Q: What is the target?

A: It is the RCK C-terminal domain of a TrkA potassium uptake protein homolog from Methanothermobacter thermautotrophicus. The site combines charged loops with nonpolar strand residues.

Q: The target sequence is: ADLIVLGHGDAEILDMEIRSSKVVGKRVGDVSPTDKYIIVAIYNNGDLIIPQPDMVLERGTKVSVLVKTDAVKEATRRFTG

The starting antibody Fv is: VH: QVQLVQSGAEVKKPGSSVKVSCKASGYTFTSSYIHWVRQAPGQGLEWIGYINPYNGNTEYNQKFKDKATITADESTNTAYMELSSLRSEDTAVYYCARGNFWLPYWGQGTLVTVSS VL: DIQMTQSPSTLSASVGDRVTITCSASSSLILYHWYQQKPGKAPKLLIYTIYYLQSGVPARFSGSGSGTEFTLTISSLQPDDFATYYCHQMLISPYTFGQGTKVEVK

This is the structural model for those sequences.
């Protein structure tokens, strides 16, 4: 999604690769959603998958995250480490 | 406990303005947005806009951009919404609500009645 | 603007019934929420982000959906559940609500 669609406010969509030991091996529903960031897409071989709570985040998983602008550093550290 | 306490009901004449307050407690005021939502009598919910108290940024539903002005005062943990040039169709209950991506906490609502 | 259309507008039901309320969005979204409102009271969050039950909300409430179609289900309606229900999207400004579904005593 284009940031302009959401960028009328204090949130943005960032693409990230899951690397952090804090989230590797956890289910989507255990780490998202929060009041600061939400995983809005998971990519499997380039295919967009709508996140389901029971999906497991593996190292190297590519995701799109909706994040409050003032939480970008926190969210980046949380997911990429 | 998170609480949002709104100012009391107002009766106003057409053409006047009203300022509704929303005093927050039980959390760090600047950590979350304050949204305003209206509900006209017998009608559904309609989002007006929000303020980010951390930086003062606002966003408005375009329908209300010339009607509503949302502000926040960090020293008193209070958000405000001012409605200008009141008309009878502005009669509604106005709620404040706390949240970033969903609204888990709501004020009790403030009835604004506009009548001659 | 994203249009949120609820179905049905009014639903007559008895205690013990399974109740399903549907919300249709004009665009594919992910950030859907459900609220309950009783007369004279503020809305109360029930379900956030399609699936997740807000703390303190009974387990008989659940949410599901994908794409443009989302549902709120009450597995066994209780007397406390007669109320008006609203879906809400908070992804694309303006953050629109559905028109509401009133669940009333049959």
């Amino acid at each position: 999604a284009d940031l302009i669609v959401l960028g009328h406010g204090d949130a943005e969509i960032l693409d990230m690769e899951i690397r952090s030991s804090k989230v590797v091996g956890k289910r989507v529903g255990d780490v998202s959603p929060t009041d600061k960031y939400i995983i809005v897409a998971i990519y499997n071989n380039g295919d967009l998958i709508i996140p389901q709570p029971d999906m497991v985040l593996e190292r190297g998983t590519k995701v799109s995250v909706l994040v409050k602008t003032d939480a970008v550093k926190e969210a980046t550290r949380r997911f990429t480490g | 406990q998170v609480q949002l306490v709104q100012s009391g009901a107002e009766v106003k004449k057409p053409g006047s303005s009203v300022k509704v307050s929303c005093k927050a407690s039980g959390y760090t005021f600047t950590s979350s947005y304050i949204h305003w939502v209206r509900q006209a009598p017998g009608q559904g919910l309609e989002w007006i806009g929000y303020i980010n108290p951390y930086n003062g940024n606002t966003e408005y539903n375009q329908k209300f951009k010339d009607k509503a002005t949302i502000t926040a005062d960090e020293s008193t943990n209070t958000a405000y919404m001012e409605l200008s040039s009141l008309r009878s169709e502005d009669t509604a209950v106005y709620y404040c609500a706390r949240g970033n991506f969903w609204l888990p906490y709501w004020g009790q609502g403030t009835l604004v009645t506009v009548s001659s | 603007d994203i249009q949120m259309t609820q179905s049905p507008s009014t639903l007559s039901a008895s205690v013990g019934d399974r109740v399903t309320i549907t919300c249709s969005a004009s665009s594919s979204l992910i950030l859907y929420h459900w609220y309950q409102q009783k007369p004279g009271k503020a809305p109360k969050l029930l379900i956030y982000t399609i699936y997740y039950l807000q703390s303190g909300v009974p387990a008989r409430f659940s949410g599901s959906g994908s794409g443009t179609e989302f549902t709120l289900t009450i597995s066994s309606l209780q007397p406390d559940d007669f109320a008006t229900y609203y879906c809400h999207q908070m992804l694309i400004s303006p953050y629109t609500f559905g028109q509401g579904t009133k669940v009333e005593v049959k």

How should I read the results?

A: Numbering is sequential along each chain. All structures and binding outcomes are computed predictions, not measurements. Each candidate is compared with the template, the best design so far.

Q: How would you classify the effect of heavy-chain Y50R and R98K on binding?

A: Decreased, in the prediction. Arg50 hydrogen-bonds to the backbone of target His8, which tyrosine only grazed. However, Lys98 loses arginine's faint contact with target Asp35, and heavy-chain Tyr33 loses its hydrogen bond to target Asp10, perhaps outweighing the gain.

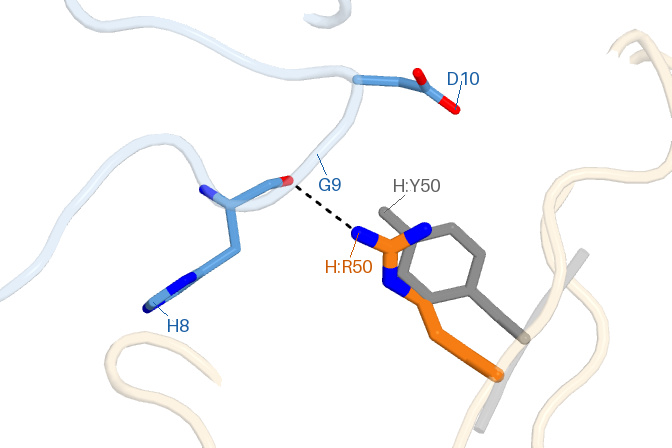
Heavy-chain Y50R is shown near target His8, Gly9 and Asp10, with the old side chain gray, the new orange and target residues blue. Throughout, dashed lines are the polar contacts of just the one model drawn; the discussion ignores those that don't recur across predictions.

Q: Would heavy-chain Y33L and N100K be worth keeping?

A: No, predicted binding declines sharply, and no reliable pose emerges. Tyr33 hydrogen-bonded to target Asp10 and Lys68, and Asn100 to target Asp35. Leucine's side chain cannot hydrogen-bond, and lysine might repel target Lys68, so either could be responsible.

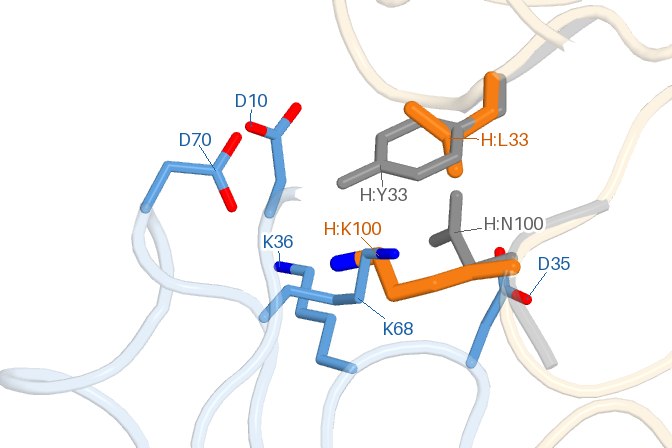
Heavy-chain Y33L and N100K, overlaid on the template's pose, are shown with target Asp10, Asp35 and Lys68.

Q: Would you expect heavy-chain N52V and light-chain Y52E to destabilize the complex?

A: Yes, it is likely much less stable, with no dependable pose. Valine cannot reproduce Asn52's hydrogen bond to target Asp10. Glutamate plausibly suits the nonpolar target Gly29, Pro33 and Pro53 less than the tyrosine ring that lay against them.

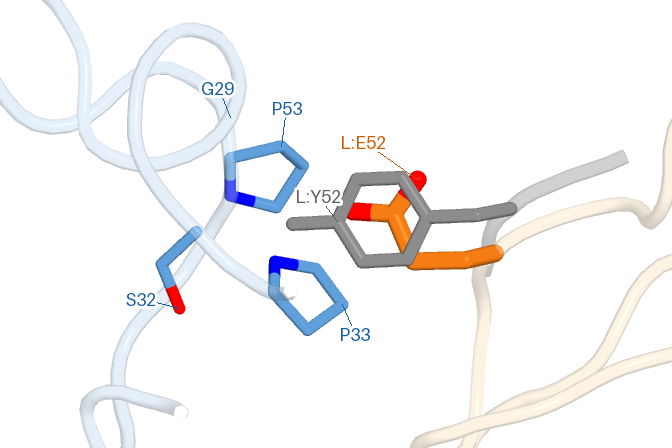
Light-chain Y52E is shown with target Gly29, Pro33 and Pro53.

Q: Briefly, what is the expected effect of heavy-chain F101Y and light-chain L31A?

A: They are expected to diminish binding greatly, and the pose is uncertain. Phe101 nestled against target Ile38, Leu66 and neighboring residues, where an added hydroxyl may fit poorly. Alanine also shortens Leu31, which touched that same isoleucine.

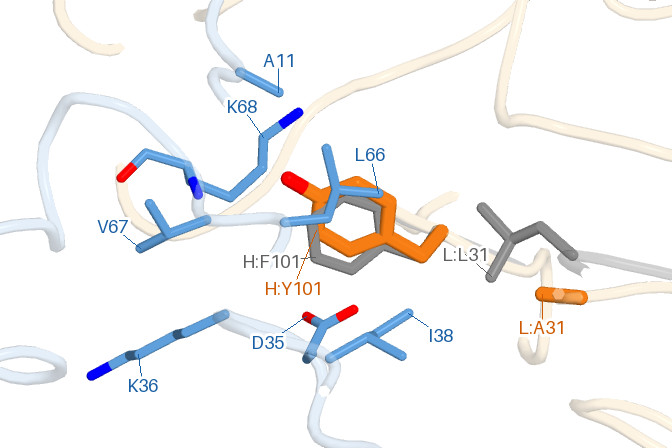
Heavy-chain F101Y and light-chain L31A, overlaid on the template's pose, are shown with target Ile38, Leu66 and Lys68.

Q: Is binding increased, decreased or unchanged by heavy-chain S32Y and Y33D?

A: Increased, in the prediction, and this candidate becomes the template. Tyr32 rests against target Asp35 and hydrogen-bonds to it, where serine hardly reached. Asp33 trades tyrosine's hydrogen bonds to target Asp10 and Lys68 for a salt bridge with Lys68. Together the gains apparently outweigh the like charge of nearby Asp10.

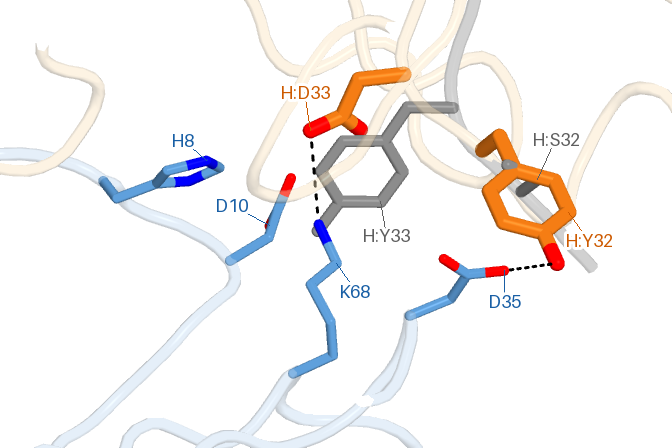
Heavy-chain S32Y and Y33D are shown with target Asp10, Asp35 and Lys68.

Q: Would adopting heavy-chain N100F and light-chain L29V pay off?

A: Not especially; predicted binding barely changes, so the template stays. Phe100 gives up asparagine's hydrogen bond to the target Asp35 backbone and lies against target Asp10, Ala11 and Lys68. Heavy-chain Asp33 loses its salt bridge, while the heavy-chain Ser31 backbone bonds to Lys68, so gains and losses may cancel. Val29 drops only a marginal contact with target Ile50.

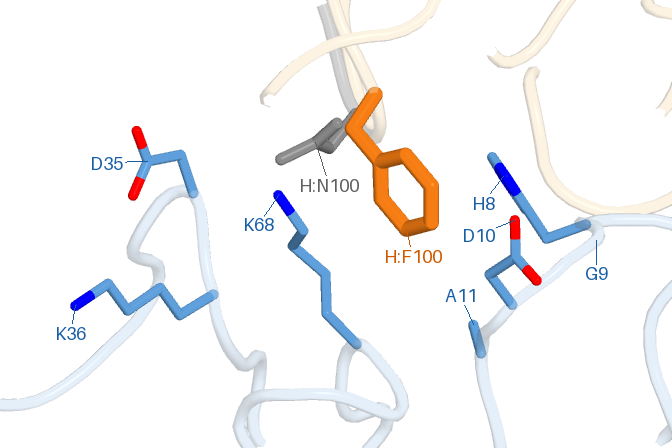
Heavy-chain N100F is shown with target Asp10, Ala11, Asp35 and Lys68.

Q: Would heavy-chain N100F with light-chain M90A destabilize the complex?

A: Yes, it is likely destabilized. Phe100 makes much the same trade, again with the salt bridge lost, and also reaches target His8. Ala90 loses methionine's slight touch on His8, and heavy-chain Phe101 leaves target Lys36. These small differences do not clearly explain the decline.

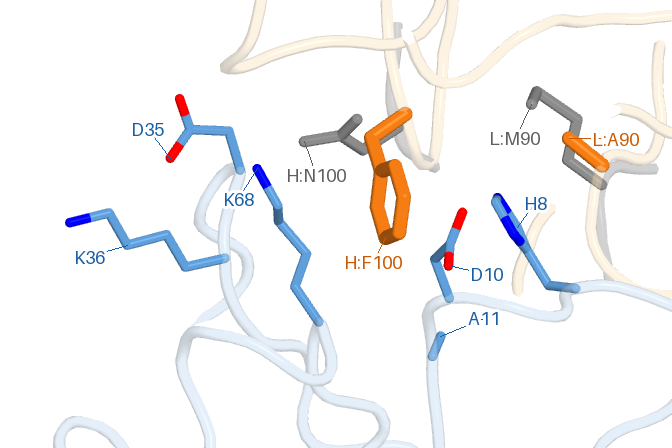
Heavy-chain N100F and light-chain M90A are shown with target His8, Asp10 and Lys68.

Q: What should heavy-chain N52K and light-chain I30G do?

A: They are expected to diminish binding. Lys52 replaces a hydrogen bond to target Asp10 with a salt bridge, but sits near the like-charged target Lys68. Heavy-chain Asp33 loses its own bridge, and heavy-chain Asn57 and Asn100 lose hydrogen bonds. Gly30 also abandons isoleucine's contacts with target Val40 and Ile50, so the cost may be shared.

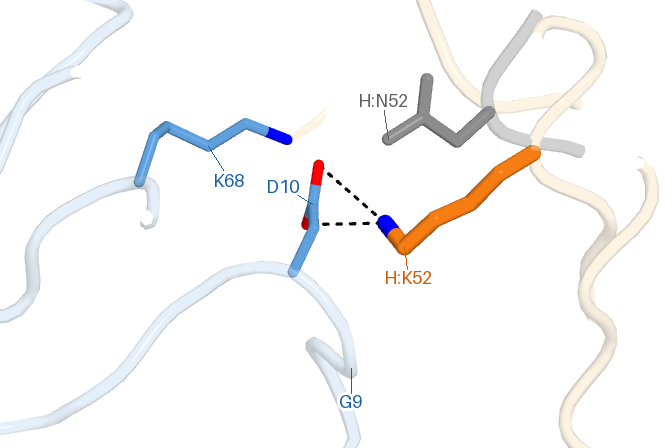
Heavy-chain N52K is shown with target Gly9, Asp10 and Lys68.

Q: How would you classify light-chain M90H and L91M?

A: Predicted binding is essentially unchanged, and the template stays. His90 loses the faint contact with target His8, while Met91 brushes target Leu6 much as leucine did. Both positions appear peripheral in this template.

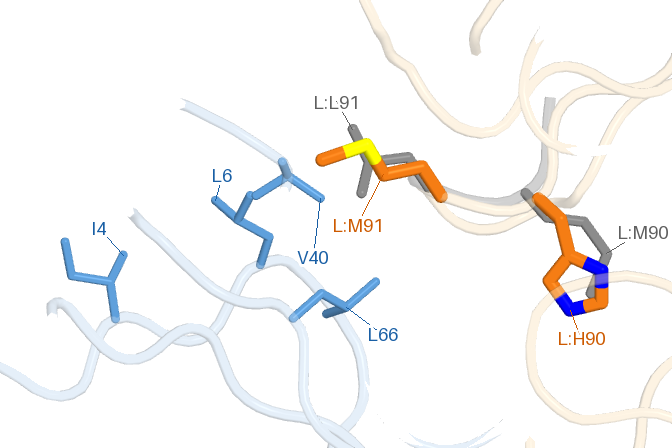
Light-chain M90H and L91M are shown with target Leu6, Val40 and Leu66.

Q: Would heavy-chain W102F and light-chain I30L be worth keeping?

A: Yes, predicted binding improves, making this the template. Trp102 covered target Pro33, Thr34 and Ile38; Phe102 lies against Thr34 and Asp35, bonding to Asp35 through its backbone. The heavy-chain Asn100 backbone now bonds there too, although heavy-chain Tyr32 loses its bond. Leu30 keeps target Val40 but leaves Ile50. The smaller ring may let the heavy-chain loop settle closer, though neither mutation is tested alone.

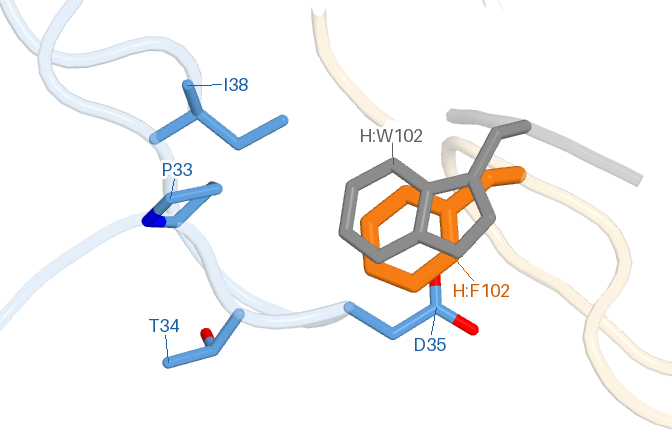
Heavy-chain W102F is shown with target Pro33, Thr34, Asp35 and Ile38.

Q: Would you expect heavy-chain N100F and P104A to destabilize the complex?

A: Yes, it is likely destabilized severely. Phe100 keeps its backbone bond to target Asp35 but loses asparagine's other bond, lying toward target His8, Asp10 and Ala11. Heavy-chain Phe101 leaves target Lys68. Pro104 only skimmed Asp35 and alanine makes no lasting contact, but removing proline may loosen the loop. Since N100F was tolerated once, the partner mutation or the new template may matter.

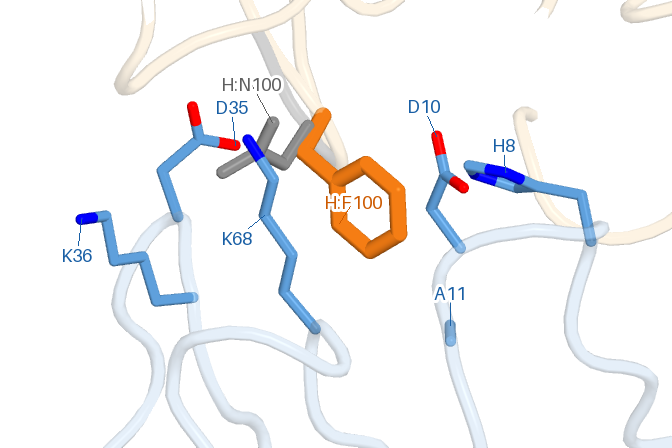
Heavy-chain N100F is shown with target His8, Asp10, Asp35 and Lys68.

Q: What is the expected effect of heavy-chain D33Y and N100F?

A: Binding is expected to diminish steeply, with no trustworthy pose. The mutations remove Asp33's salt bridge to target Lys68 and Asn100's side-chain bond to target Asp35. Each ring has been accommodated before, but together they might crowd Lys68.

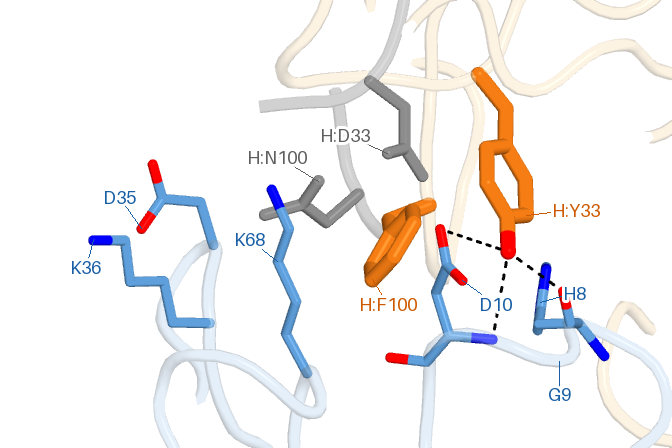
Heavy-chain D33Y and N100F are shown with target Asp10, Asp35 and Lys68.

Q: Which way does binding move with heavy-chain Y32H and F102L?

A: It is greatly decreased in the prediction. His32 still touches target Asp35 but lacks tyrosine's contact with Lys36. Leu102 loses phenylalanine's hold on target Thr34 and Asp35, and heavy-chain Asn100 loses its backbone bond there. Larger aromatic rings may help seat this region.

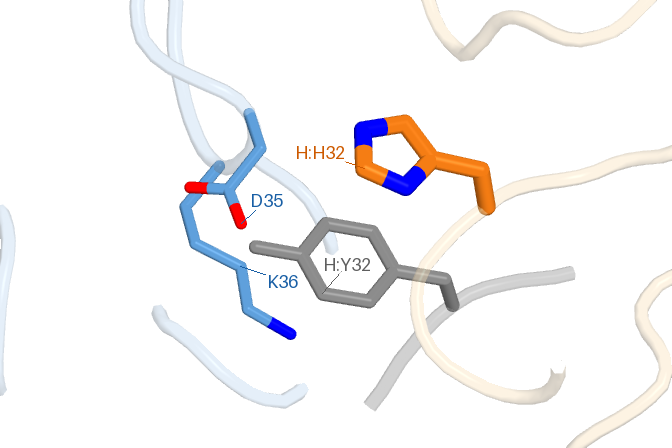
Heavy-chain Y32H is shown with target Asp35 and Lys36.

Q: Would heavy-chain N100H and light-chain Y52P be worth adopting?

A: No, predicted binding falls markedly, and the model finds no convincing pose. Histidine may not match Asn100's fit against target Asp35 and Lys68. Proline removes the ring covering target Gly29, Pro33 and Pro53 and could distort the light-chain loop.

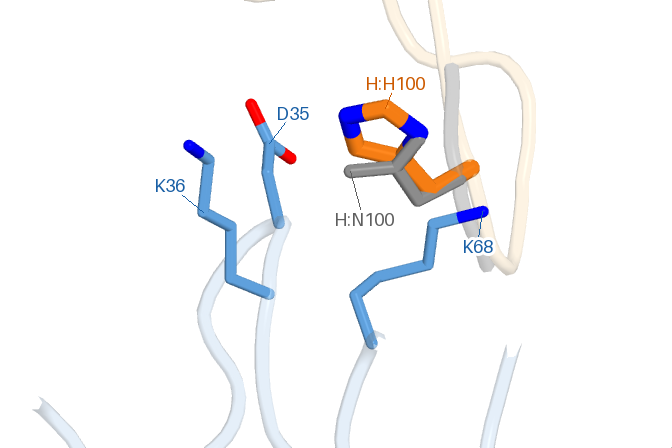
Heavy-chain N100H is shown with target Asp35, Lys36 and Lys68.

Q: Would heavy-chain F101L and light-chain L30F destabilize the complex?

A: Yes, it is likely far less stable. Leu101 retains target Ile38 and Leu66 and reaches His8 and Tyr37, but loses Ala11, Val67 and Lys68, suggesting it fills this patch less well. Phe30 touches target Val40 as leucine did, while neighboring light-chain Leu31 loses Ile38. Either mutation could contribute.

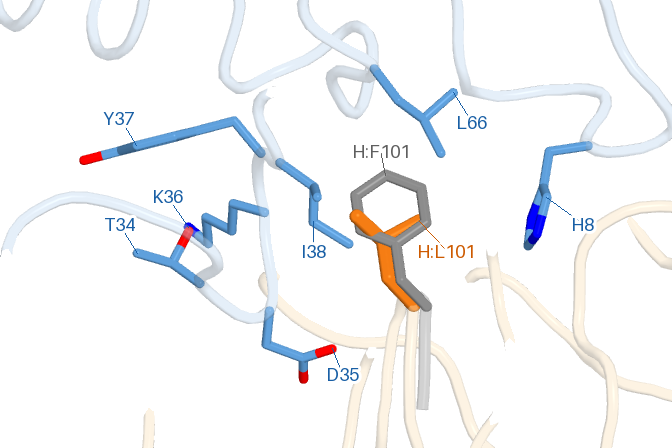
Heavy-chain F101L is shown with target His8, Tyr37, Ile38 and Leu66.

Q: In short, what should heavy-chain Y54G and light-chain Y51R do?

A: They are expected to diminish binding. Arg51 keeps target Pro53 but loses tyrosine's hydrogen bond and packing with Gln52. Gly54 sheds only a glancing contact with target Asp70, though added flexibility might explain why heavy-chain Asn52 no longer sits snugly against target Asp10.

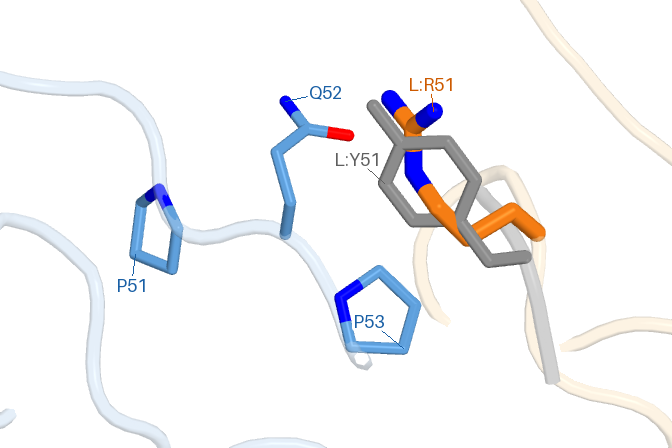
Light-chain Y51R is shown with target Pro51, Gln52 and Pro53.

Q: Which design is best overall?

A: The one carrying heavy-chain S32Y, Y33D and W102F with light-chain I30L. It is predicted to bind far better than the start, with moderate confidence in its interface.

Its sequence is: VH: QVQLVQSGAEVKKPGSSVKVSCKASGYTFTSYDIHWVRQAPGQGLEWIGYINPYNGNTEYNQKFKDKATITADESTNTAYMELSSLRSEDTAVYYCARGNFFLPYWGQGTLVTVSS VL: DIQMTQSPSTLSASVGDRVTITCSASSSLLLYHWYQQKPGKAPKLLIYTIYYLQSGVPARFSGSGSGTEFTLTISSLQPDDFATYYCHQMLISPYTFGQGTKVEVK

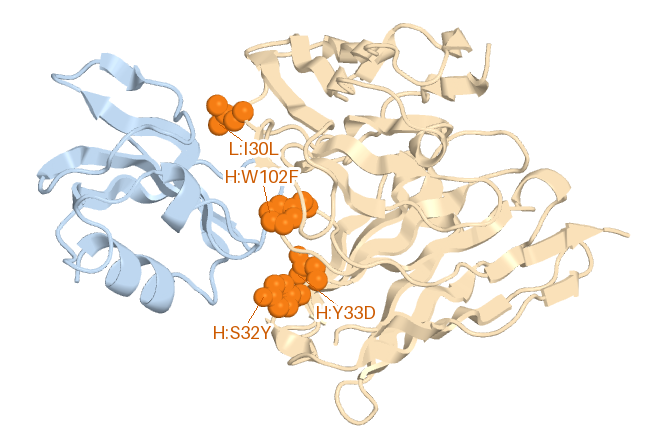
The final complex is shown with the target pale blue, the binder pale orange and the changed side chains as orange spheres.

Q: What does this target want from a binder?

A: The predictions favor heavy-chain Phe101 against target Ile38 and Leu66, with heavy-chain Tyr32, Asn100 and Phe102 gathered around target Asp35. They favor an acid at heavy-chain position 33 for target Lys68, and neutral hydrogen-bond donors for target Asp10, supplied by heavy-chain Tyr50, Asn52, Asn55 and Asn57. Light-chain Leu30 and Leu31 provide aliphatic cover for target Val40 and Ile38, while light-chain Tyr51 and Tyr52 lay rings over the target's prolines.

They disfavor new positive charges near target Lys68, shrinking the nonpolar contacts, and replacing heavy-chain Phe101 or those light-chain tyrosines. No candidate replacing heavy-chain Asn100 improves on its template. Because every mutation comes paired, these single-position preferences remain inferences.